User: The target is a type II toxin-antitoxin system toxin of the RelE/ParE family, from Pseudomonadota, and the binder is a nanobody.
Target sequence: MPNLTFTERAQADMLQAWLYIADENLAAADGVLAAIERDAGALLLQPLMGRTRPELGRLVRSWPTSTPYILYYVSEKAGITVLRVLHHARDVRLASFDQ
Starting nanobody: QVQLQESGGGLVQAGGSLRLSCAASGNIFSILAMGWYRQAPGKERELVAGIYSGGSTDYADSVKGRFTISRDNAKNTVYLQMNSLKPEDTAVYYCAVAARRYSSRFEYNLYWGQGTQVTVSS

Predicted starting complex, target first:
Amino acid sequence: MPNLTFTERAQADMLQAWLYIADENLAAADGVLAAIERDAGALLLQPLMGRTRPELGRLVRSWPTSTPYILYYVSEKAGITVLRVLHHARDVRLASFDQ
Amino acid sequence: QVQLQESGGGLVQAGGSLRLSCAASGNIFSILAMGWYRQAPGKERELVAGIYSGGSTDYADSVKGRFTISRDNAKNTVYLQMNSLKPEDTAVYYCAVAARRYSSRFEYNLYWGQGTQVTVSS
Repeated sequence: MPNLTFTERAQADMLQAWLYIADENLAAADGVLAAIERDAGALLLQPLMGRTRPELGRLVRSWPTSTPYILYYVSEKAGITVLRVLHHARDVRLASFDQ
Repeated sequence: QVQLQESGGGLVQAGGSLRLSCAASGNIFSILAMGWYRQAPGKERELVAGIYSGGSTDYADSVKGRFTISRDNAKNTVYLQMNSLKPEDTAVYYCAVAARRYSSRFEYNLYWGQGTQVTVSS
């Protein structure tokens, strides 16, 4: 069982981010995905460092990455689930955070 | 499987130094982060230091300035140089590796070593 996973929606978020950037710069697009993955590694080491976001869901936390994107996740006994990967400028009130 | 082999623990007088090593082997596609945790008797395990694939590092406040984490990417090995050791540093030290075993993304694991005892006498 993996200790950290991305939901289908979070995976789609990452692909959307890649596509948006790759239109201008393919290497930068790959770099953003790599940086987000690196920050997921940091989250595995310290799962509770993200800011709590109860307004988005009971156990939801946010973690600003080294990119313009924010990881929205839950951390439970079984592991970490990344629910969404959204640009920091996005209005999160319009986004779904279902697992 | 993924195997972590730790070494370098032992008994040392206060003020002394030790260097811990941990080599990761097995089916690893990529390592995202490596770190050292410690657990003293009756206490919760705490992160001591972490190092990420981009080279950035992070330290617990209690060890900043005294401990240095480093890695050798060619050997998938992480080190913890522990200087100016104090009796409060006495604990079992665990290596941890955050990694992906497969080429597919989006599923990651945290692997643990078996631990190495560090004892700092006054």

Model: Treat every structure and every effect on binding below as a sensible estimate from a computer model; none of it has been measured.

User: The starting design is the first parent, meaning the best design so far. Tell me whether A33V, in CDR1, affects how the nanobody binds the toxin.

Model: It seems to: predicted binding weakens by a large margin, so the parent stays. Residues are numbered straight along each chain. In the parent, the binder's A33 is a small side chain resting against the toxin's G41 and L45. With V33 the model no longer settles on a trustworthy placement of the complex, so there are no new contacts to compare. Valine is as greasy as alanine but bulkier, and the likely problem is lack of room.

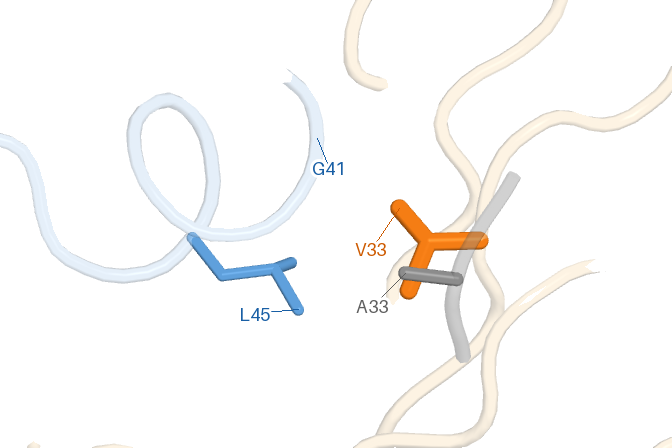
A33V beside the toxin's G41 and L45, with the old side chain in gray, the new one in orange and the target's residues in blue. Throughout, dashed lines are the polar contacts of just the one model drawn; a bond that most other predictions lack is treated as absent in the text.

User: Next is L110Y, late in CDR3, on the same parent. What is the expected binding outcome?

Model: Probably much diminished binding; the parent is kept. L110 does two things there: its backbone hydrogen-bonds to the toxin's N3, and its side chain lies against L44. Once tyrosine is in place, the predicted complex loses its definition. A plausible reason is that tyrosine, larger and more polar than leucine, suits the spot beside L44 less well.

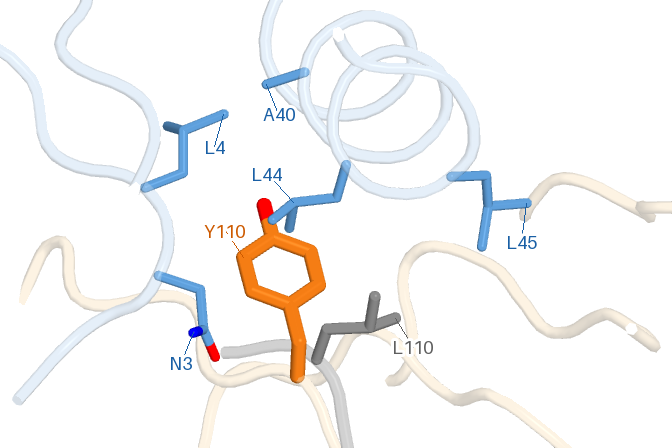
L110Y laid onto the earlier design's pose, near the toxin's N3, L4, A40, L44 and L45.

User: What does Y108K, also in CDR3, do to the strength of the complex?

Model: It weakens it greatly, by the model's estimate, and the parent is unchanged. Y108 is a busy residue. Its backbone pairs with the backbone of the toxin's N3 and L4, while its side chain covers L4 and F6, reaches E37 and hydrogen-bonds to it. With K108 no reliable arrangement emerges. Lysine's positive charge could in principle attract E37, but it has no aromatic ring to cover L4 and F6, which may be the greater loss.

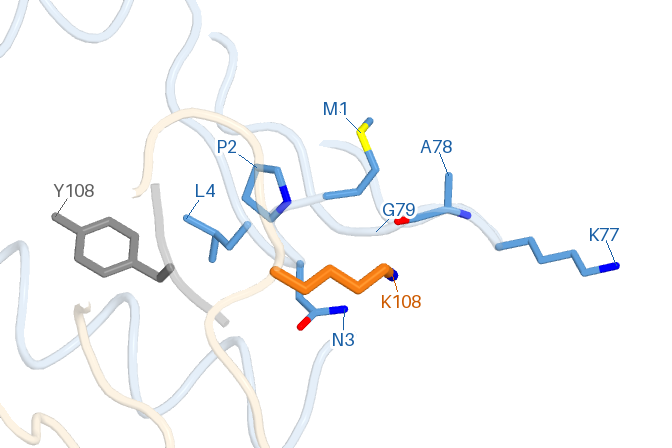
Y108K laid onto the earlier design's pose, near the toxin's M1, P2, N3, L4, K77, A78 and G79.

User: Now CDR2. Does G54R weaken binding?

Model: Yes, it does, and severely, according to the prediction. The parent keeps its glycine. G54 has only a slight contact with the toxin's R38, and the R54 version gives no dependable pose. The simplest inference is charge: the replacement puts a positive side chain where the toxin already has one.

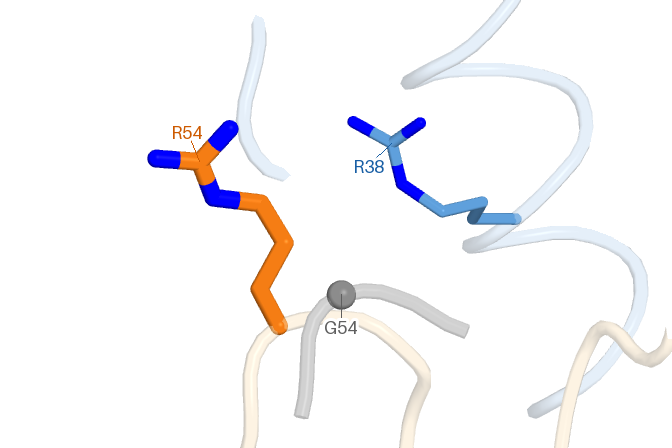
G54R facing the toxin's R38.

User: Back to position 108, this time with arginine. Tell me whether Y108R affects how the nanobody binds.

Model: It seems to: binding is again predicted to be far weaker, and Y108 remains in the parent. The tyrosine's contacts with L4, F6 and E37 are the ones at stake, and the model can't place the R108 complex with confidence either. Arginine, like lysine, is positive and could suit E37, yet it too lacks the tyrosine's aromatic ring. That fits the idea that the ring matters here.

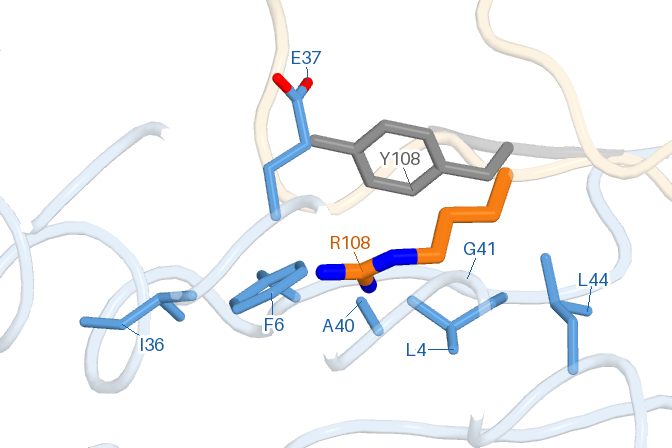
Y108R laid onto the earlier design's pose, near the toxin's L4, F6, I36, E37, A40, G41 and L44.

User: What is the expected binding outcome of A98T, at the start of CDR3?

Model: Probably diminished binding, though the drop is smaller than in the earlier steps. The parent holds. A98 sits against the toxin's L44, a small greasy side chain next to a larger one. The T98 complex has no well-defined pose, so its own contacts can't be read. Threonine adds both bulk and a polar hydroxyl, and either could be unwelcome beside leucine.

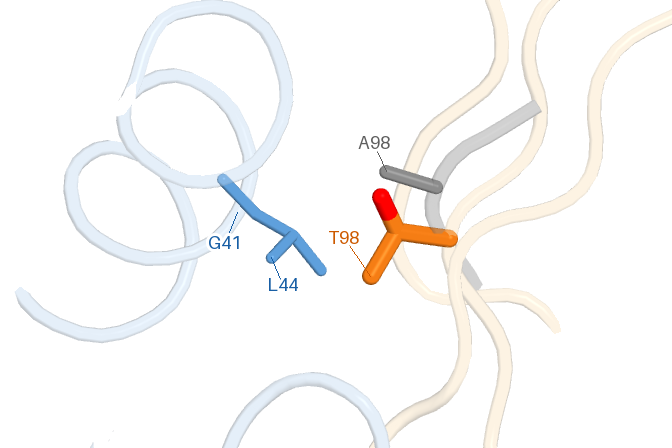
A98T near the toxin's G41 and L44.

User: What does R105L, further along CDR3, do to the strength of the complex?

Model: It weakens it, the model suggests, so R105 stays in the parent. This arginine is only on the fringe of the interface, lightly touching the toxin's L33 and E37. No firm pose is predicted with L105. Leucine gives up a positive charge near the negative E37, which may be part of the cost, though so slight a contact makes that a tentative reading.

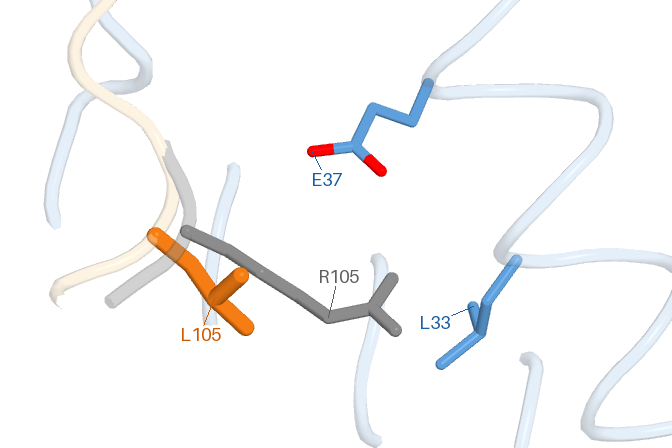
R105L near the toxin's L33 and E37.

User: S103G is in the same loop. Does it weaken binding?

Model: No, it is predicted to strengthen it, so G103 is carried forward in a new parent. The contacts don't explain why. S103 has no lasting contact with the toxin, and neither does G103. Elsewhere, N109 even loses its side-chain hydrogen bonds to N3 and to the backbone of M1. Glycine does make a loop more flexible, but nothing here shows that flexibility is the cause.

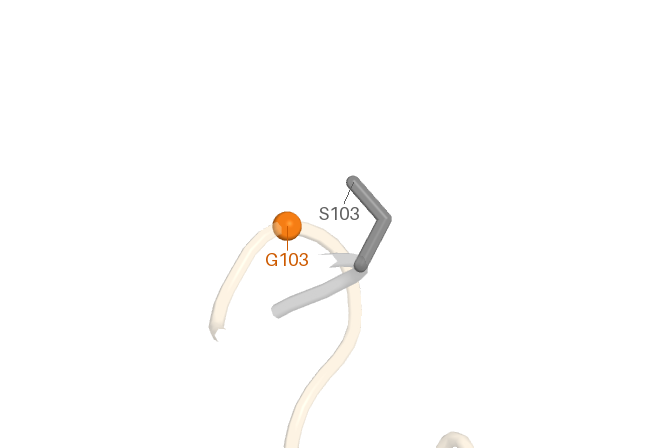
S103G in CDR3, with no toxin residue close enough to be drawn.

User: With G103 in the parent, position 54 is replaced again. Tell me whether G54D affects binding.

Model: It seems to: predicted binding improves by a large margin, and D54 joins the parent. The glycine had hardly any contact with the toxin's R38. The aspartate lies against it and forms a salt bridge, an attraction between opposite charges. Around it, Y52 gains contact with R38 and G41, and L32 with A40, while S53 moves off R38 and D58 loses its hydrogen bond to Q46. Charge is the natural explanation, since arginine at this same position was predicted to do great harm.

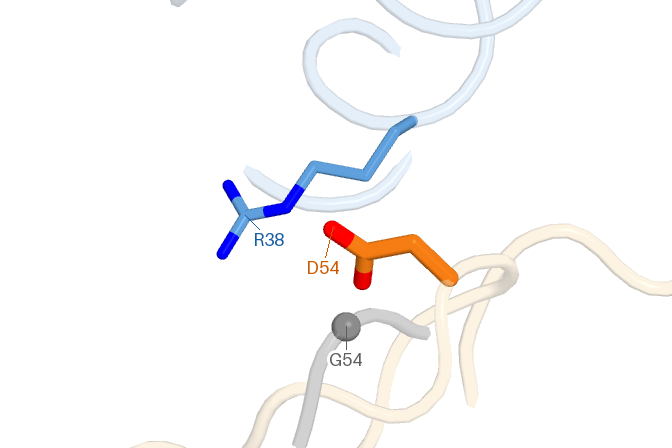
G54D facing the toxin's R38.

User: A33V can now be tried on this parent, which carries G103 and D54. What is the expected binding outcome?

Model: Probably diminished binding, so A33 stays. This time the pose is clear enough to read. V33 still rests on the toxin's L45 but no longer on G41. Nearby, L32 loses A40, Y52 loses L45, and D54 no longer lies snugly against R38, though L47 picks up L45. That pattern fits the earlier suspicion that the extra bulk is poorly accommodated at this spot.

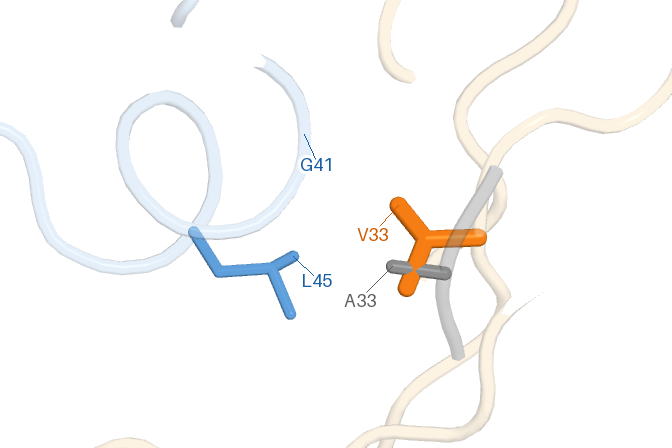
A33V on the newer parent, near the toxin's G41 and L45.

User: What does R100K, in CDR3, do to the strength of the complex?

Model: It weakens it, by prediction, and the parent keeps R100. The obvious contact survives: arginine forms a salt bridge with the toxin's E37, and so does lysine. The visible losses are elsewhere, where Y52 leaves G41 and L110 no longer packs against N3. Since the charge is preserved, charge alone can't account for the result, and the contacts offer no clear reason.

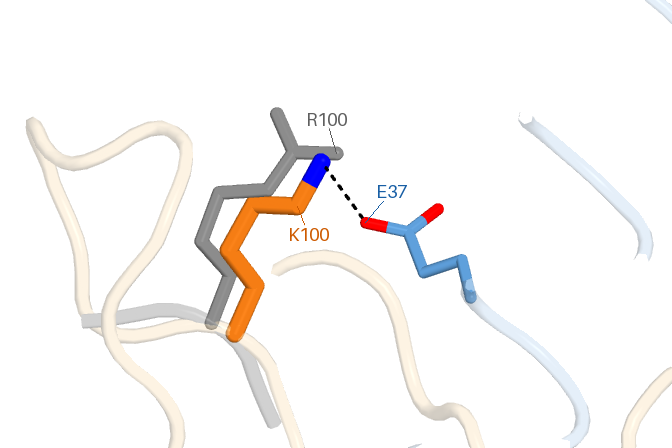
R100K facing the toxin's E37.

User: Does G50N, at the edge of CDR2, weaken binding?

Model: Yes, it does, and by a wide margin in the model. G50 remains. The glycine only grazes the toxin's L45, whereas N50 presses against it. So the replacement gains a contact and still comes out far behind. Other residues give ground: L32 loses A40, L47 loses Q46 and Y52 loses G41. A likely reading is that a larger, polar side chain is a poor partner for leucine and crowds its neighbors.

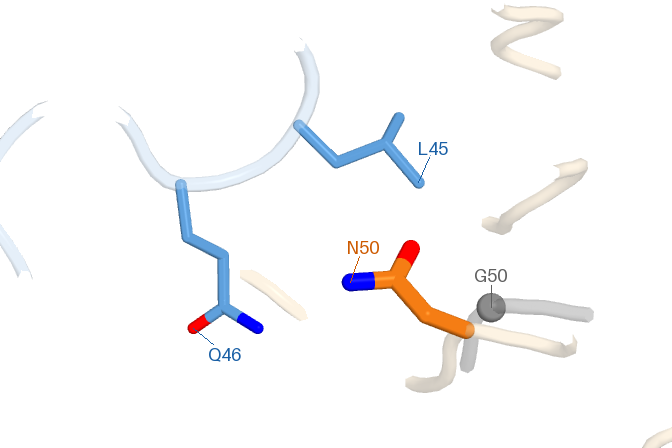
G50N near the toxin's L45 and Q46.

User: Tell me whether L32I, in CDR1, affects how the nanobody binds.

Model: It seems to: binding is predicted to improve, and I32 enters the parent alongside G103 and D54. The residue's own contacts look the same before and after, with both side chains lying on the toxin's E37, A40 and G41. The differences are nearby: L47 now reaches L45 and Y108 reaches L44, while N109 loses a hydrogen bond to the backbone of N3. Leucine and isoleucine are equally greasy and differ in shape, so a slightly better fit is possible but not demonstrated.

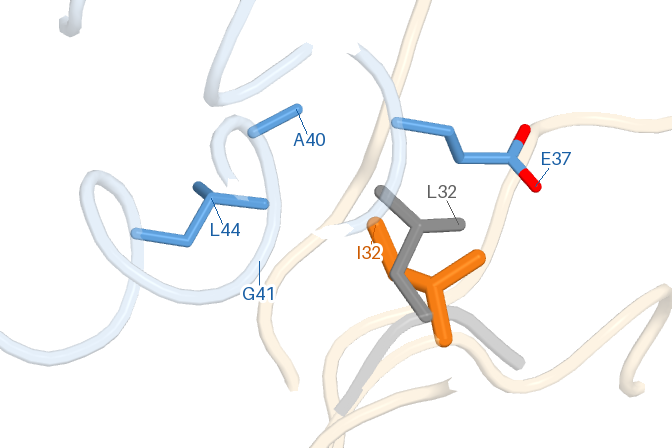
L32I near the toxin's E37, A40, G41 and L44.

User: The parent has changed since Y108R was first tried. What is the expected binding outcome of that replacement now?

Model: Probably much diminished binding, as before, and Y108 stays. In this parent the tyrosine also touches the toxin's L44, on top of L4, F6 and E37 and the backbone pairing with N3 and L4. With R108, the model once more finds no pose it can stand behind. The same inference holds: a charged, flexible chain can't replace an aromatic ring over these greasy residues.

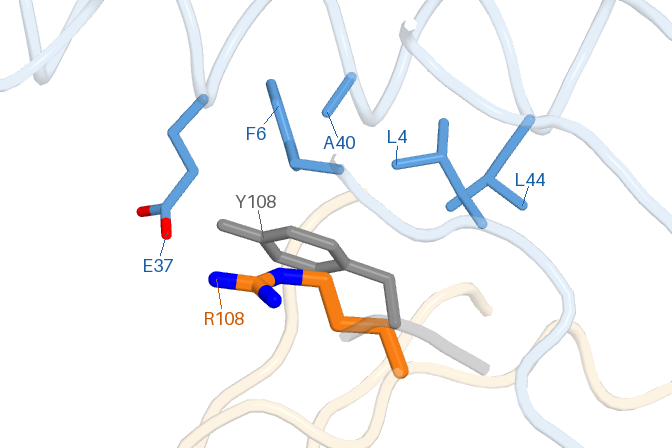
Y108R laid onto the earlier design's pose, near the toxin's L4, F6, E37, A40 and L44.

User: What does G35L, at the end of CDR1, do to the strength of the complex?

Model: It weakens it drastically, according to the prediction, so the glycine is kept. G35 only skims the toxin's L45. With L35 the nanobody is predicted to sit differently on the toxin, and the new leucine lies against L19 instead. Glycine has no side chain, so the likely trouble is that a bulky one can't be fitted here without disturbing the original arrangement.

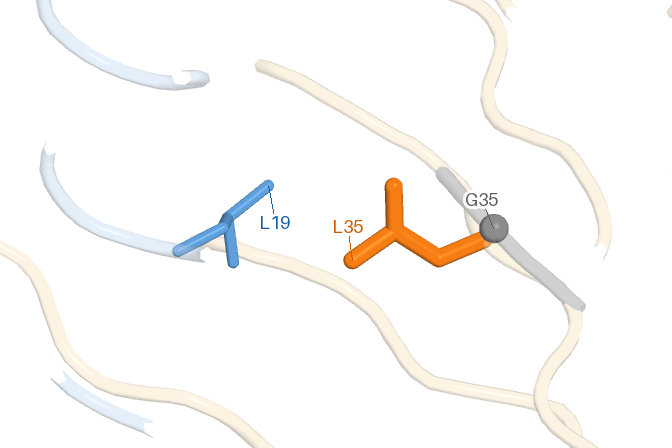
G35L with the old nanobody laid onto the new pose, near the toxin's L19.

User: Does Y52E, in CDR2, weaken binding?

Model: Yes, it does, with a large predicted loss, and Y52 stays in the parent. The tyrosine spreads over the toxin's R38, G41, A42 and L45. E52 keeps only R38 and A42, and its negative charge comes close to another, on the toxin's D39. I32 also loses A40, S56 its hydrogen bond to R38, and Y108 its contact with L44. The lost ring and the nearby like charge both plausibly contribute, and being near R38 doesn't make up for them.

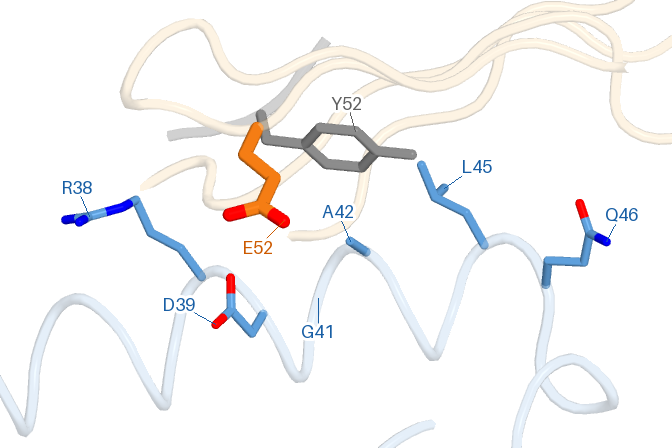
Y52E near the toxin's R38, D39, G41, A42, L45 and Q46.

User: Tell me whether D54S affects how the nanobody binds.

Model: It seems to: predicted binding weakens greatly, and D54 is retained. Its salt bridge with the toxin's R38 disappears, leaving S54 with only a faint touch. D58 regains a hydrogen bond to Q46, but S56 loses its own to R38, I32 leaves A40 and F106 leaves M14. Serine is polar but uncharged, so this fits the view that the negative charge is what counts at 54.

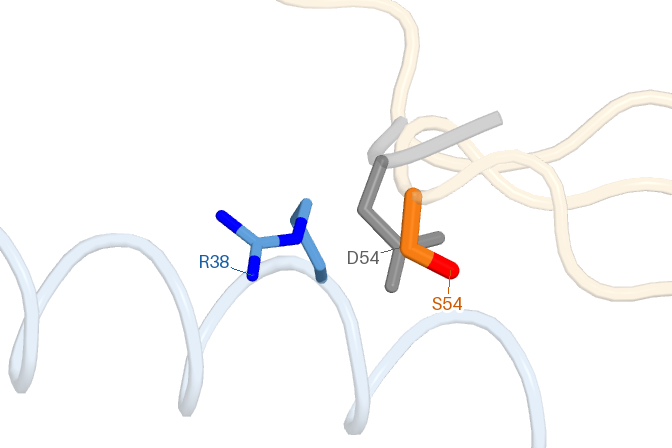
D54S facing the toxin's R38.

User: What is the expected binding outcome of R101L, in CDR3?

Model: Probably diminished binding, so the parent is unchanged. R101 lies against the toxin's P2, and L101 has no lasting contact with the toxin at all. The effects spread: R100 loses its salt bridge with E37, L47 leaves L45 and F106 leaves M14, with only a new contact between E107 and T5 in return. The lost salt bridge is a reasonable suspect, though it belongs to the neighboring residue.

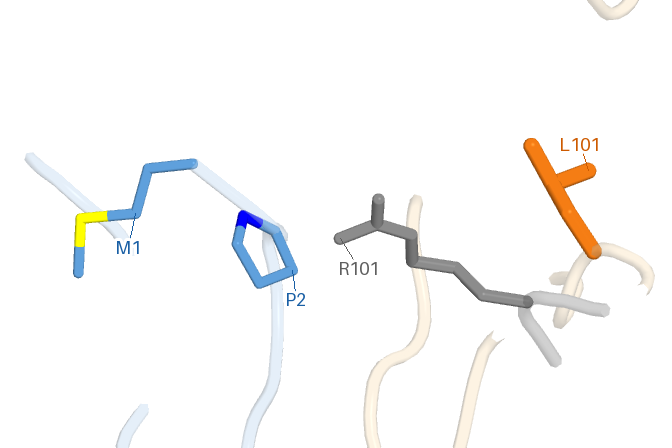
R101L near the toxin's M1 and P2.

User: What does S53G, in CDR2, do to the strength of the complex?

Model: It weakens it, the model predicts, and S53 stays. The serine has just a light contact with the toxin's R38, and the glycine has none. Losing a small polar side chain beside an arginine may cost a little, but the contacts are too slight to say more.

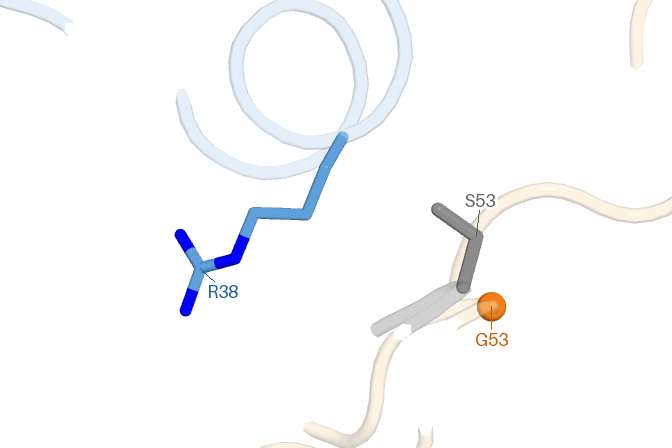
S53G near the toxin's R38.

User: That was the last step. Which design is best overall?

Model: The parent that came out of the L32I step. It differs from the starting nanobody by S103G, G54D and L32I, and its predicted binding is far better than the start's.
Final nanobody: QVQLQESGGGLVQAGGSLRLSCAASGNIFSIIAMGWYRQAPGKERELVAGIYSDGSTDYADSVKGRFTISRDNAKNTVYLQMNSLKPEDTAVYYCAVAARRYGSRFEYNLYWGQGTQVTVSS

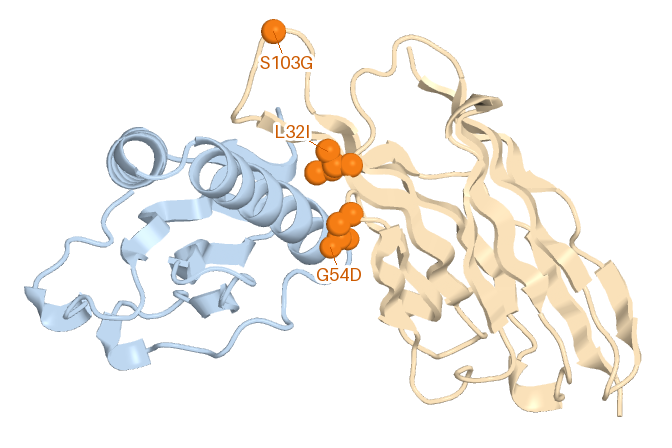
The whole final complex, with the toxin in pale blue, the nanobody in pale orange and the side chains that differ from the start as orange spheres.

User: So what does this toxin want from a binder?

Model: The predictions favor matching three kinds of surface.

The first is charge. The toxin's R38 calls for a negative side chain at 54: aspartate is favored there, while glycine, serine and arginine all fare worse. The toxin's E37 is met by R100, and lysine is predicted to be weaker there even though it keeps the salt bridge. R101 and R105 are also better left as arginines.

The second is the greasy patch around the toxin's L4, F6, L44 and L45. Y108 should stay aromatic, since both lysine and arginine are predicted to do great harm. Y52 is favored over glutamate, which also comes near D39. L110 is favored over tyrosine, and at 32 isoleucine has an edge over leucine. F106, against F6, Q11 and M14, looks important too, but no replacement tested it.

The third is tight space. A33 and A98 should stay small, and G35 and G50 should stay glycines; every larger side chain tried at these positions is predicted to hurt. S53 is modestly favored over glycine. S103G helps in the model for reasons its contacts don't reveal, so it is a result to note rather than a rule to copy.

Above all, avoid positive charge facing R38, negative charge near D39, and added bulk where the nanobody lies close to G41 and L45.